# Mutating a nanobody against a helical site on TraJ

A tryptophan, the only one in the target sequence, sat among the leucines, phenylalanines and charged residues of this helical site. The target was TraJ, a transcriptional regulator of conjugal transfer in Enterobacteriaceae, and the binder was a nanobody. No experiment stood behind these structures or outcomes; all were predictions.

Target sequence: MAFFCKNSNVIVNYCRGLRTNITNDRMLEFKNKSTEIQWKVFILYSFGFCHESIASLLSITNGSSRNAISEVYKFFGIHSKHDLLMIFHTSRMHSLFFDELFFILKCAE

Starting nanobody: QVQLVESGGGSVQPGGSLRLSCVVSGYTSSIRLAGWFRQVPGKGLEWVSGIGTSFGSTYYADSVKGRFTISQDNAKNTVYLQMNSLKPEDTAMYYCAADSNYSSYRLEFQYWGKGTQVTVSS

A model of the two together, with the target as the first chain:
């Protein structure tokens, strides 16, 4: 029952921190505070589009795309695409992110 | 079984306004995403506007941006399209669509209404 000893407590606290940092409310907060470009770049980059493709799709510069991702990283307190993808794919909002991708691609034609 | 019913179409002079409504019934949960499409006879279906209800994101085709506003009322399972500054080229049959079927790996709306006519002429 009590599966977690002291070393397990470190692991549990790390996982708990990861989970509690990325709730539905936290994601909605990000959406509400982000710019339209930051939101779209977050969605596209998390689905695996490279900065060059994002820049073309959104009619922005590569630098703007990279800057937008930098702001996403600041908001979530992360340092890497690996961390971003863990947040993105472990959230319970994955199907809703497909909805956002759908419309972003429709707009880009 | 899900049904979408559009209303609010009609005839209006150029520069006028109309508000379309799309009531969704038979759905066990709130609408997740919705969109408006339009079709002129003899032409293909044109996407007009879309809304992702969970994040509140709204999207517009370039031809209607700044003139049309999509919105929703989740309590009523209703999606609206406010159409302002209407032009003769906005004349079309307008269709509401809801939710996407991702199981086929295609970006297609799953449920469709029967349409409501909008006619803009002097």
């Amino acid at each position: 029952m009590a599966f977690f000893c002291k070393n397990s407590n470190v692991i549990v606290n790390y996982c708990r921190g990861l989970r509690t940092n990325i709730t539905n409310d936290r994601m909605l907060e990000f959406k509400n505070k982000s710019t339209e470009i930051q939101w779209k770049v977050f969605i596209l980059y998390s689905f695996g589009f490279c900065h060059e493709s994002i820049a073309s799709l959104l009619s922005i510069t590569n630098g703007s795309s990279r800057n937008a991702i930098s702001e996403v990283y600041k908001f979530f307190g992360i340092h890497s695409k690996h961390d971003l993808l863990m947040i993105f794919h472990t959230s319970r909002m994955h199907s809703l992110f497909f909805d956002e991708l759908f419309f972003i691609l429709k707009c880009a034609e | 079984q899900v049904q979408l019913v559009e209303s609010g179409g009609g005839s209006v002079q150029p520069g006028g306004s109309l508000r379309l409504s799309c009531v969704v019934s038979g759905y066990t949960s709130s609408i997740r995403l919705a969109g408006w499409f339009r079709q002129v006879p003899g032409k293909g279906l044109e996407w007009v506007s879309g809304i992702g209800t969970s994040f509140g994101s709204t999207y517009y085709a370039d031809s209607v941006k700044g003139r049309f506003t999509i919105s929703q009322d989740n309590a009523k399972n209703t999606v609206y399209l406010q159409m302002n500054s209407l032009k003769p080229e906005d004349t079309a049959m307008y269709y509401c669509a809801a939710d996407s079927n991702y199981s086929s790996y295609r970006l297609e709306f799953q449920y469709w209404g029967k349409g409501t006519q909008v006619t803009v002429s002097s």

Numbering ran sequentially along each chain, with no antibody scheme. Each variant was made from the best design so far and compared with it.

## 1. Positions 55 and 57

Leucine in place of Phe55 and threonine in place of Ser57, both in CDR2, reduced predicted binding. The phenylalanine had nestled among target residues including Leu28, Trp39, Met93, Leu96 and Phe97, while the serine hydrogen-bonded to the target's Glu100. The variant could not be placed reliably, and either mutation might have been responsible.

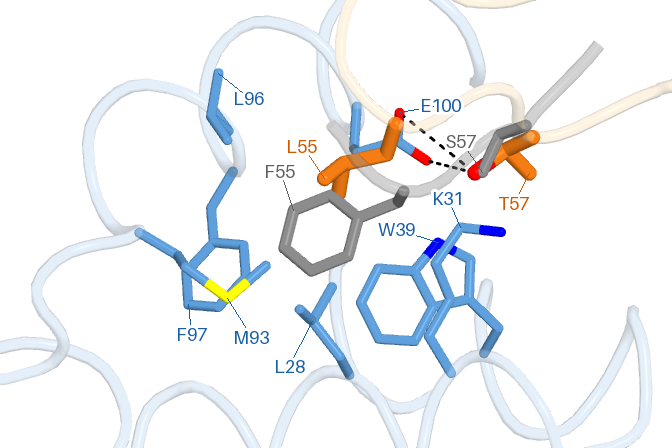
Leu55 and Thr57 near Trp39, Leu96 and Glu100, with old side chains gray, new ones orange and target residues blue. Only one of the repeated predictions is pictured each time, with dashes for its possible hydrogen bonds; some don't hold up in repeat predictions, and the text doesn't count them.

## 2. Positions 32 and 51

The binder bearing lysine in place of Arg32 (CDR1) and phenylalanine in place of Ile51 (CDR2) was predicted to engage less tightly. The arginine had lain against the target's Leu96 and formed a salt bridge with its Asp99; the isoleucine only grazed its Phe103. Although lysine kept the charge, no dependable pose emerged to show what had changed.

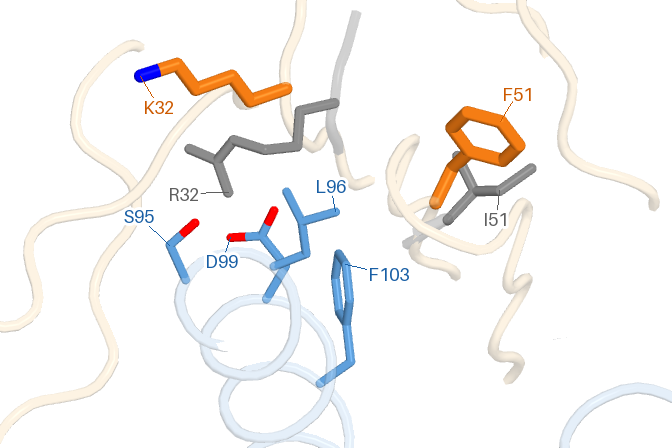
Lys32 and Phe51 with the target's Leu96, Asp99 and Phe103.

## 3. Positions 54 and 108

Tyrosine in place of Ser54 (CDR2) and aspartate in place of Glu108 (CDR3) made the modelled binding far better. The serine had reached only the target's Leu96, whereas the tyrosine also covered Leu28 and Met93. Position 108 lost a faint touch, and the binder's Tyr102 gave up some contacts. Burying a ring against that hydrophobic patch was the likelier source of the gain, and both mutations were carried forward.

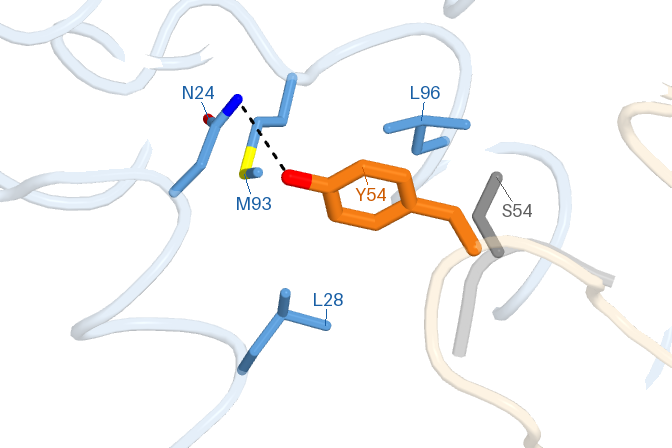
Tyr54 with the target's Asn24, Leu28, Met93 and Leu96.

## 4. Positions 103 and 105

Threonine in place of Ser103 and aspartate in place of Tyr105, both in CDR3, yielded a looser predicted binder. Neither original residue had held a steady contact. The pose shifted, and the target's Lys106 gained a backbone hydrogen bond with Asp105 and a salt bridge with the binder's own Asp99. Framework Trp47, however, came away from the target's Phe103 and Lys106, so the polar gains may not have repaid the lost packing.

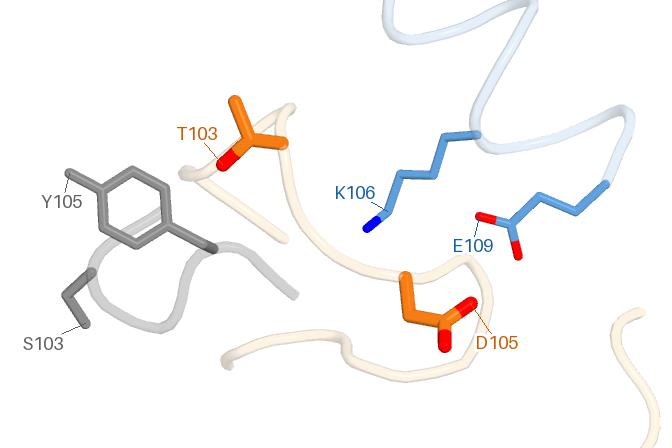
Asp105 and Thr103 with the target's Lys106 and Glu109, the old binder overlaid on the new pose.

## 5. Positions 55 and 105

The predictions placed leucine in place of Phe55, with aspartate in place of Tyr105, far below the best design so far. Asp105 again came with a shifted pose. Leu55 kept the target's Met93, Leu96 and Glu100 but lost the rest of the pocket, including Trp39 and Phe97. The steeper fall than in variant 4 suggested that leucine was too small here.

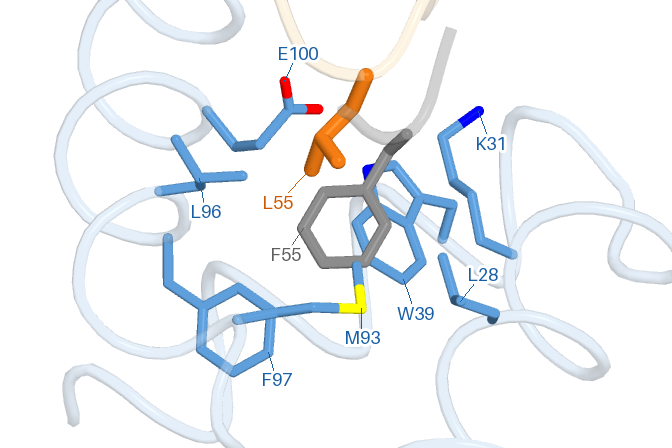
Leu55 with the target's Trp39, Met93, Leu96, Phe97 and Glu100.

## 6. Positions 51 and 102

Histidine in place of Ile51 and glycine in place of Tyr102 (CDR3) improved predicted engagement. The histidine brushed the target's Phe103 as the isoleucine had, and the glycine gave up the tyrosine's marginal touch on its Ser95. The contacts did not explain the gain, though glycine may have eased the loop's conformation. Both mutations were kept.

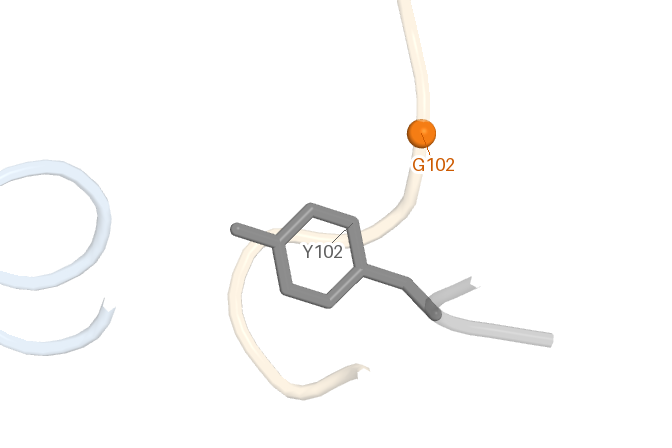
Gly102, with the old binder overlaid on the new pose and no target residue near enough to draw.

## 7. Positions 108 and 110

With glutamate in place of Asp108 and aspartate in place of Gln110, both in CDR3, the binder was expected to hold less tightly. Asp108 had only skimmed the target's Phe102, and neither Gln110 nor the new residues made a lasting contact. The interface offered little explanation.

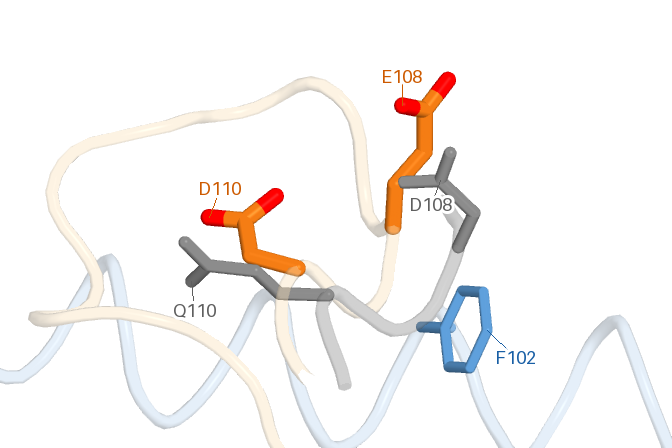
Glu108 and Asp110 with the target's Phe102.

## 8. Positions 32 and 108

Threonine in place of Arg32 and leucine in place of Asp108 made predicted binding much worse, leaving no trustworthy pose. The arginine had been hydrogen-bonding to the target's Ser95 and pairing with its Asp99, a salt bridge threonine could not supply. That loss could not be separated from the effect of removing a charge at peripheral position 108.

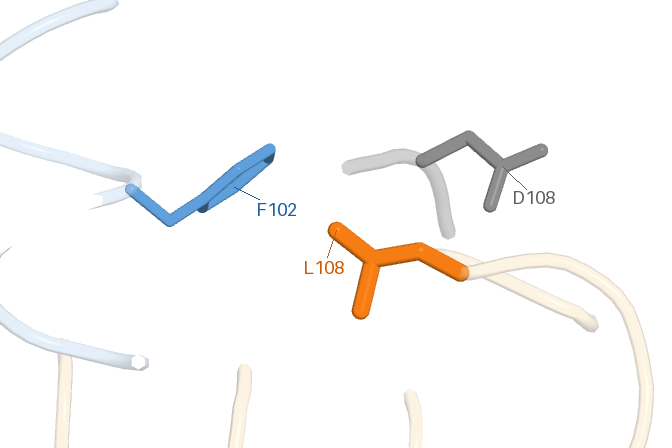
Leu108 with the target's Phe102, the variant overlaid on the earlier pose.

## 9. Positions 54 and 59

Valine in place of both Tyr54 and Tyr59 in CDR2 gave a far looser predicted binder with an uncertain pose. Tyr54 had covered its hydrophobic patch and hydrogen-bonded to the target's Asn24. Tyr59 had lain across the target's Lys40, Phe103, Ile104 and Cys107 and hydrogen-bonded to Glu100. Valine, short and without a hydroxyl, presumably could not do either job.

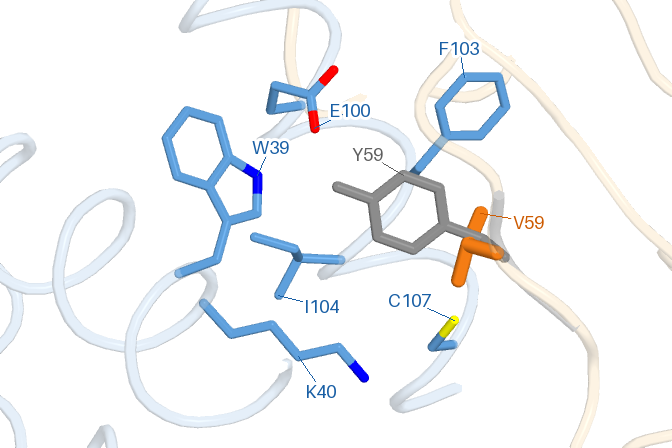
Val59 with the target's Lys40, Glu100, Phe103 and Ile104, the variant overlaid on the earlier pose.

## 10. Positions 107 and 109

Isoleucine in place of Leu107 and serine in place of Phe109 ranked below the best design so far in predicted binding. These CDR3 residues had rested on the target's phenylalanines, Leu107 on Phe98 and Phe109 on Phe102 and Phe103. Neither replacement kept hold, which probably left that hydrophobic surface less well covered.

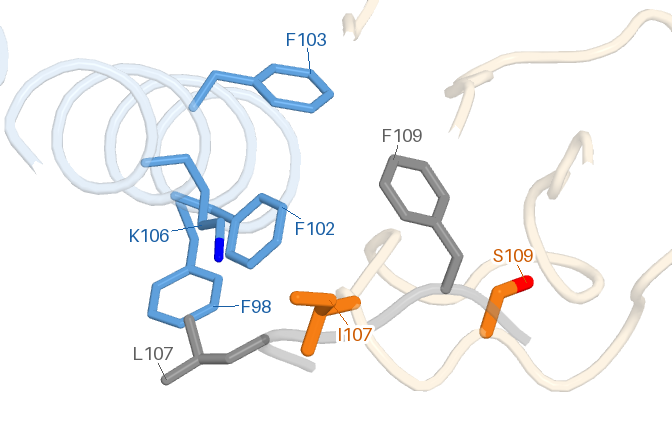
Ser109 and Ile107 with the target's Phe98, Phe102 and Phe103.

## 11. Positions 51 and 54

Isoleucine in place of His51 and serine in place of Tyr54, both reversions, sharply reduced predicted engagement and left the pose unresolved. His51 had hardly touched the target, so losing the tyrosine's packing and hydrogen bond seemed the likelier cause, in keeping with variant 3.

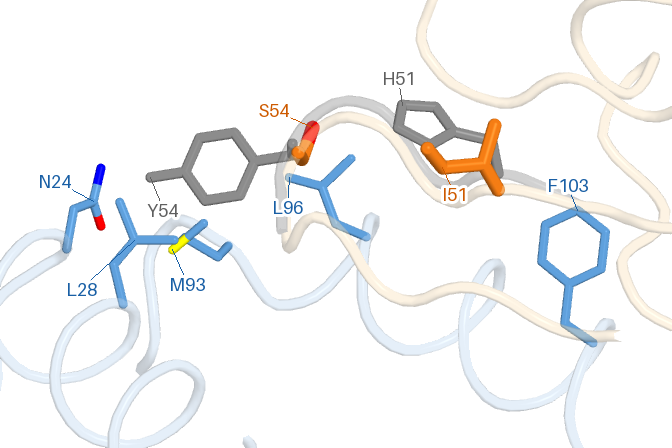
Ser54 and Ile51 with the target's Asn24, Leu28, Met93, Leu96 and Phe103.

## 12. Positions 54 and 55

The binder carrying serine in place of Tyr54 and leucine in place of Phe55 was predicted to engage far less tightly. It found no convincing pose. The neighboring rings had shared the target's Leu28, Met93 and Leu96, so shrinking both probably removed the core of the hydrophobic interface.

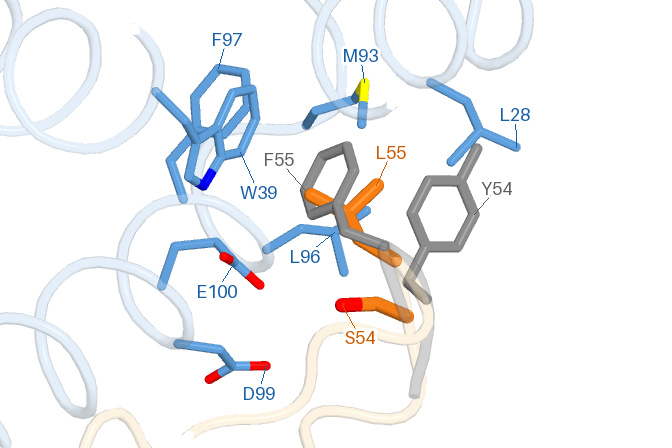
Leu55 and Ser54 with the target's Leu28, Trp39, Met93 and Leu96.

## 13. Positions 54 and 105

Arginine in place of Tyr54 and histidine in place of Tyr105 made computed binding far worse, with no reliable placement. Tyr105 had by now settled against the target's Phe98, so both mutations altered packing residues. Arginine had length, but its charge likely suited the leucines and methionine beneath Tyr54 poorly.

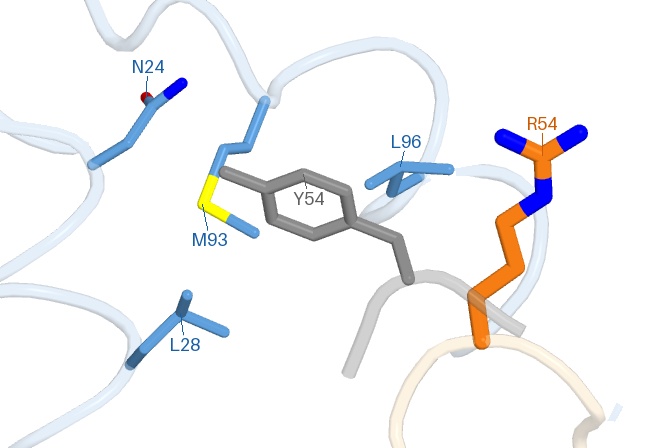
Arg54 with the target's Asn24, Leu28, Met93 and Leu96.

## 14. Positions 105 and 108

Phenylalanine in place of Tyr105 and glutamine in place of Asp108 yielded a roughly equivalent predicted binder. The new ring still leaned on the target's Phe98, suggesting that the hydroxyl was dispensable, and position 108 lost only its glancing contact with the target's Phe102. Neither mutation was adopted.

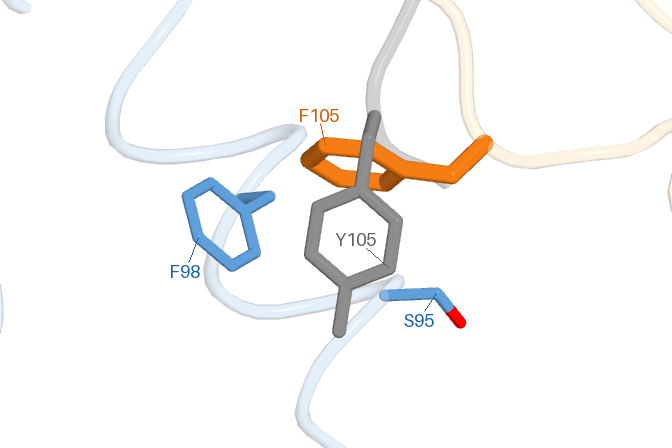
Phe105 with the target's Ser95 and Phe98, the old binder overlaid on the new pose.

## 15. Positions 57 and 104

The predictions put aspartate in place of Ser57, with tyrosine in place of Ser104 (CDR3), far below the best design so far. Asp57 formed a salt bridge with the target's Lys31, but set a negative charge beside its Glu100, where serine had made a hydrogen bond. Tyr104 found no steady partner, and the binder's Tyr59 lost some packing. Repulsion plausibly outweighed the new bridge.

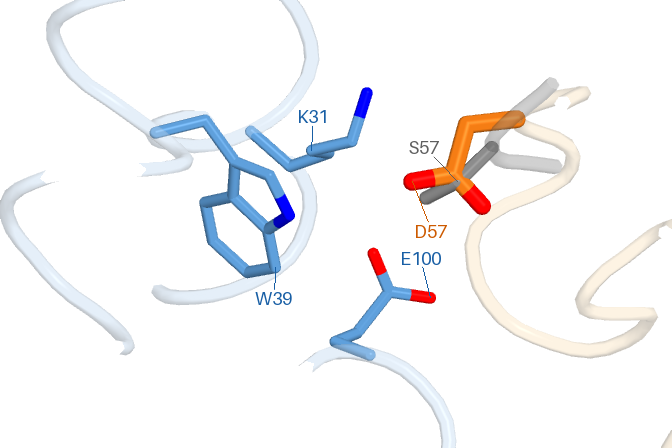
Asp57 with the target's Lys31, Trp39 and Glu100.

## 16. Positions 55 and 104

Valine in place of Phe55 and aspartate in place of Ser104 greatly reduced predicted engagement. Asp104 settled against the target's Ser95, but Val55 no longer reached its Met93, Leu96 or Glu100. The binder's Tyr54 also slipped off part of its patch, and Arg32 lost its salt bridge. As with leucine, an underfilled pocket was a reasonable inference.

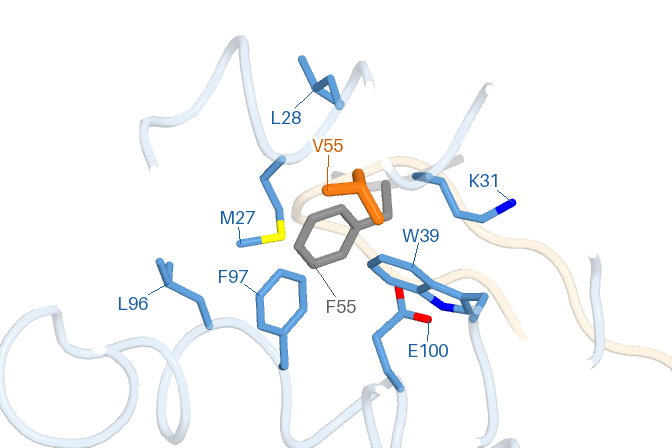
Val55 with the target's Leu28, Lys31, Trp39 and Phe97.

## 17. Positions 32 and 104

The binder bearing glycine in place of Arg32 and methionine in place of Ser104 was predicted to engage more tightly, and both mutations were kept. The arginine's bonds to the target's Ser95 and Asp99 vanished. Instead, Gly102, Ser103 and Met104 made backbone hydrogen bonds to that aspartate. Where serine had only grazed Ser95, methionine lay against the target's Asp99 and Phe102. CDR3 seemed to have taken over the arginine's role, though neither mutation was tested alone.

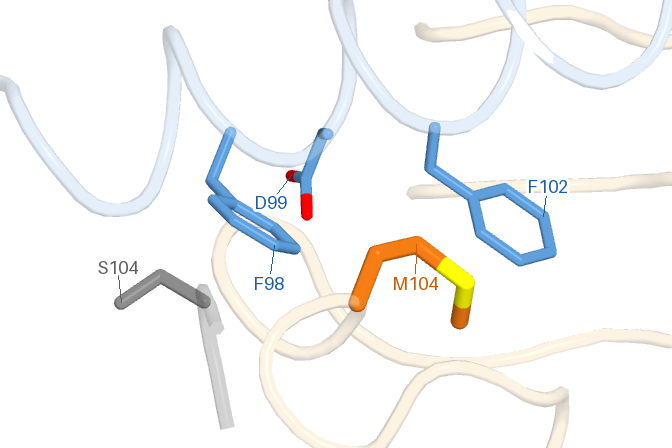
Met104 with the target's Phe98, Asp99 and Phe102, the old binder overlaid on the new pose.

## The resulting design

Variant 17 was the best overall, with a confidently modelled interface and far better predicted binding than the start. It carried Gly32, His51, Tyr54, Gly102, Met104 and Asp108.

Final sequence: QVQLVESGGGSVQPGGSLRLSCVVSGYTSSIGLAGWFRQVPGKGLEWVSGHGTYFGSTYYADSVKGRFTISQDNAKNTVYLQMNSLKPEDTAMYYCAADSNGSMYRLDFQYWGKGTQVTVSS

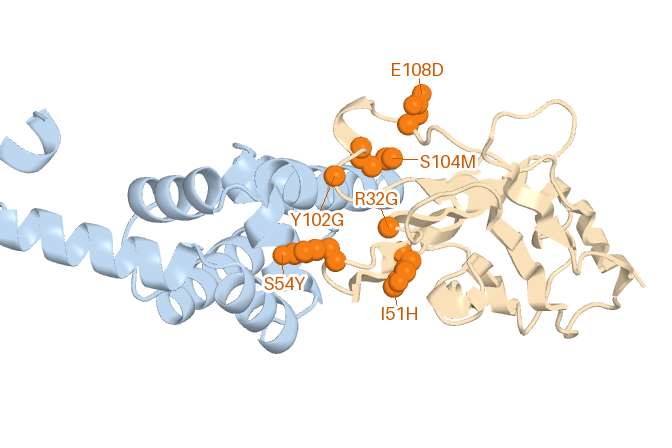
The whole complex, with the target pale blue, the binder pale orange and side chains that differ from the start as orange spheres.

## What TraJ wanted from a binder

The predictions favored an aromatic CDR2: tyrosine at 54 over the target's Leu28, Met93 and Leu96, phenylalanine at 55 in the pocket beside Trp39, and tyrosine at 59 across Phe103 and Ile104. The target's Glu100 suited neutral hydrogen-bond donors, supplied by Ser57 and Tyr59.

In CDR3, they favored hydrophobic side chains (Met104, Leu107 and Phe109) against the target's Phe98, Phe102 and Phe103. The target's Asp99 appeared to want a polar partner, for which the loop backbone could serve instead of Arg32.

Since mutations came in pairs, individual effects remained inferences. On that evidence, the predictions argued against shrinking the CDR2 rings or Phe109, putting a charge at 54, placing an acid beside the target's Glu100, or trading packing for a new salt bridge.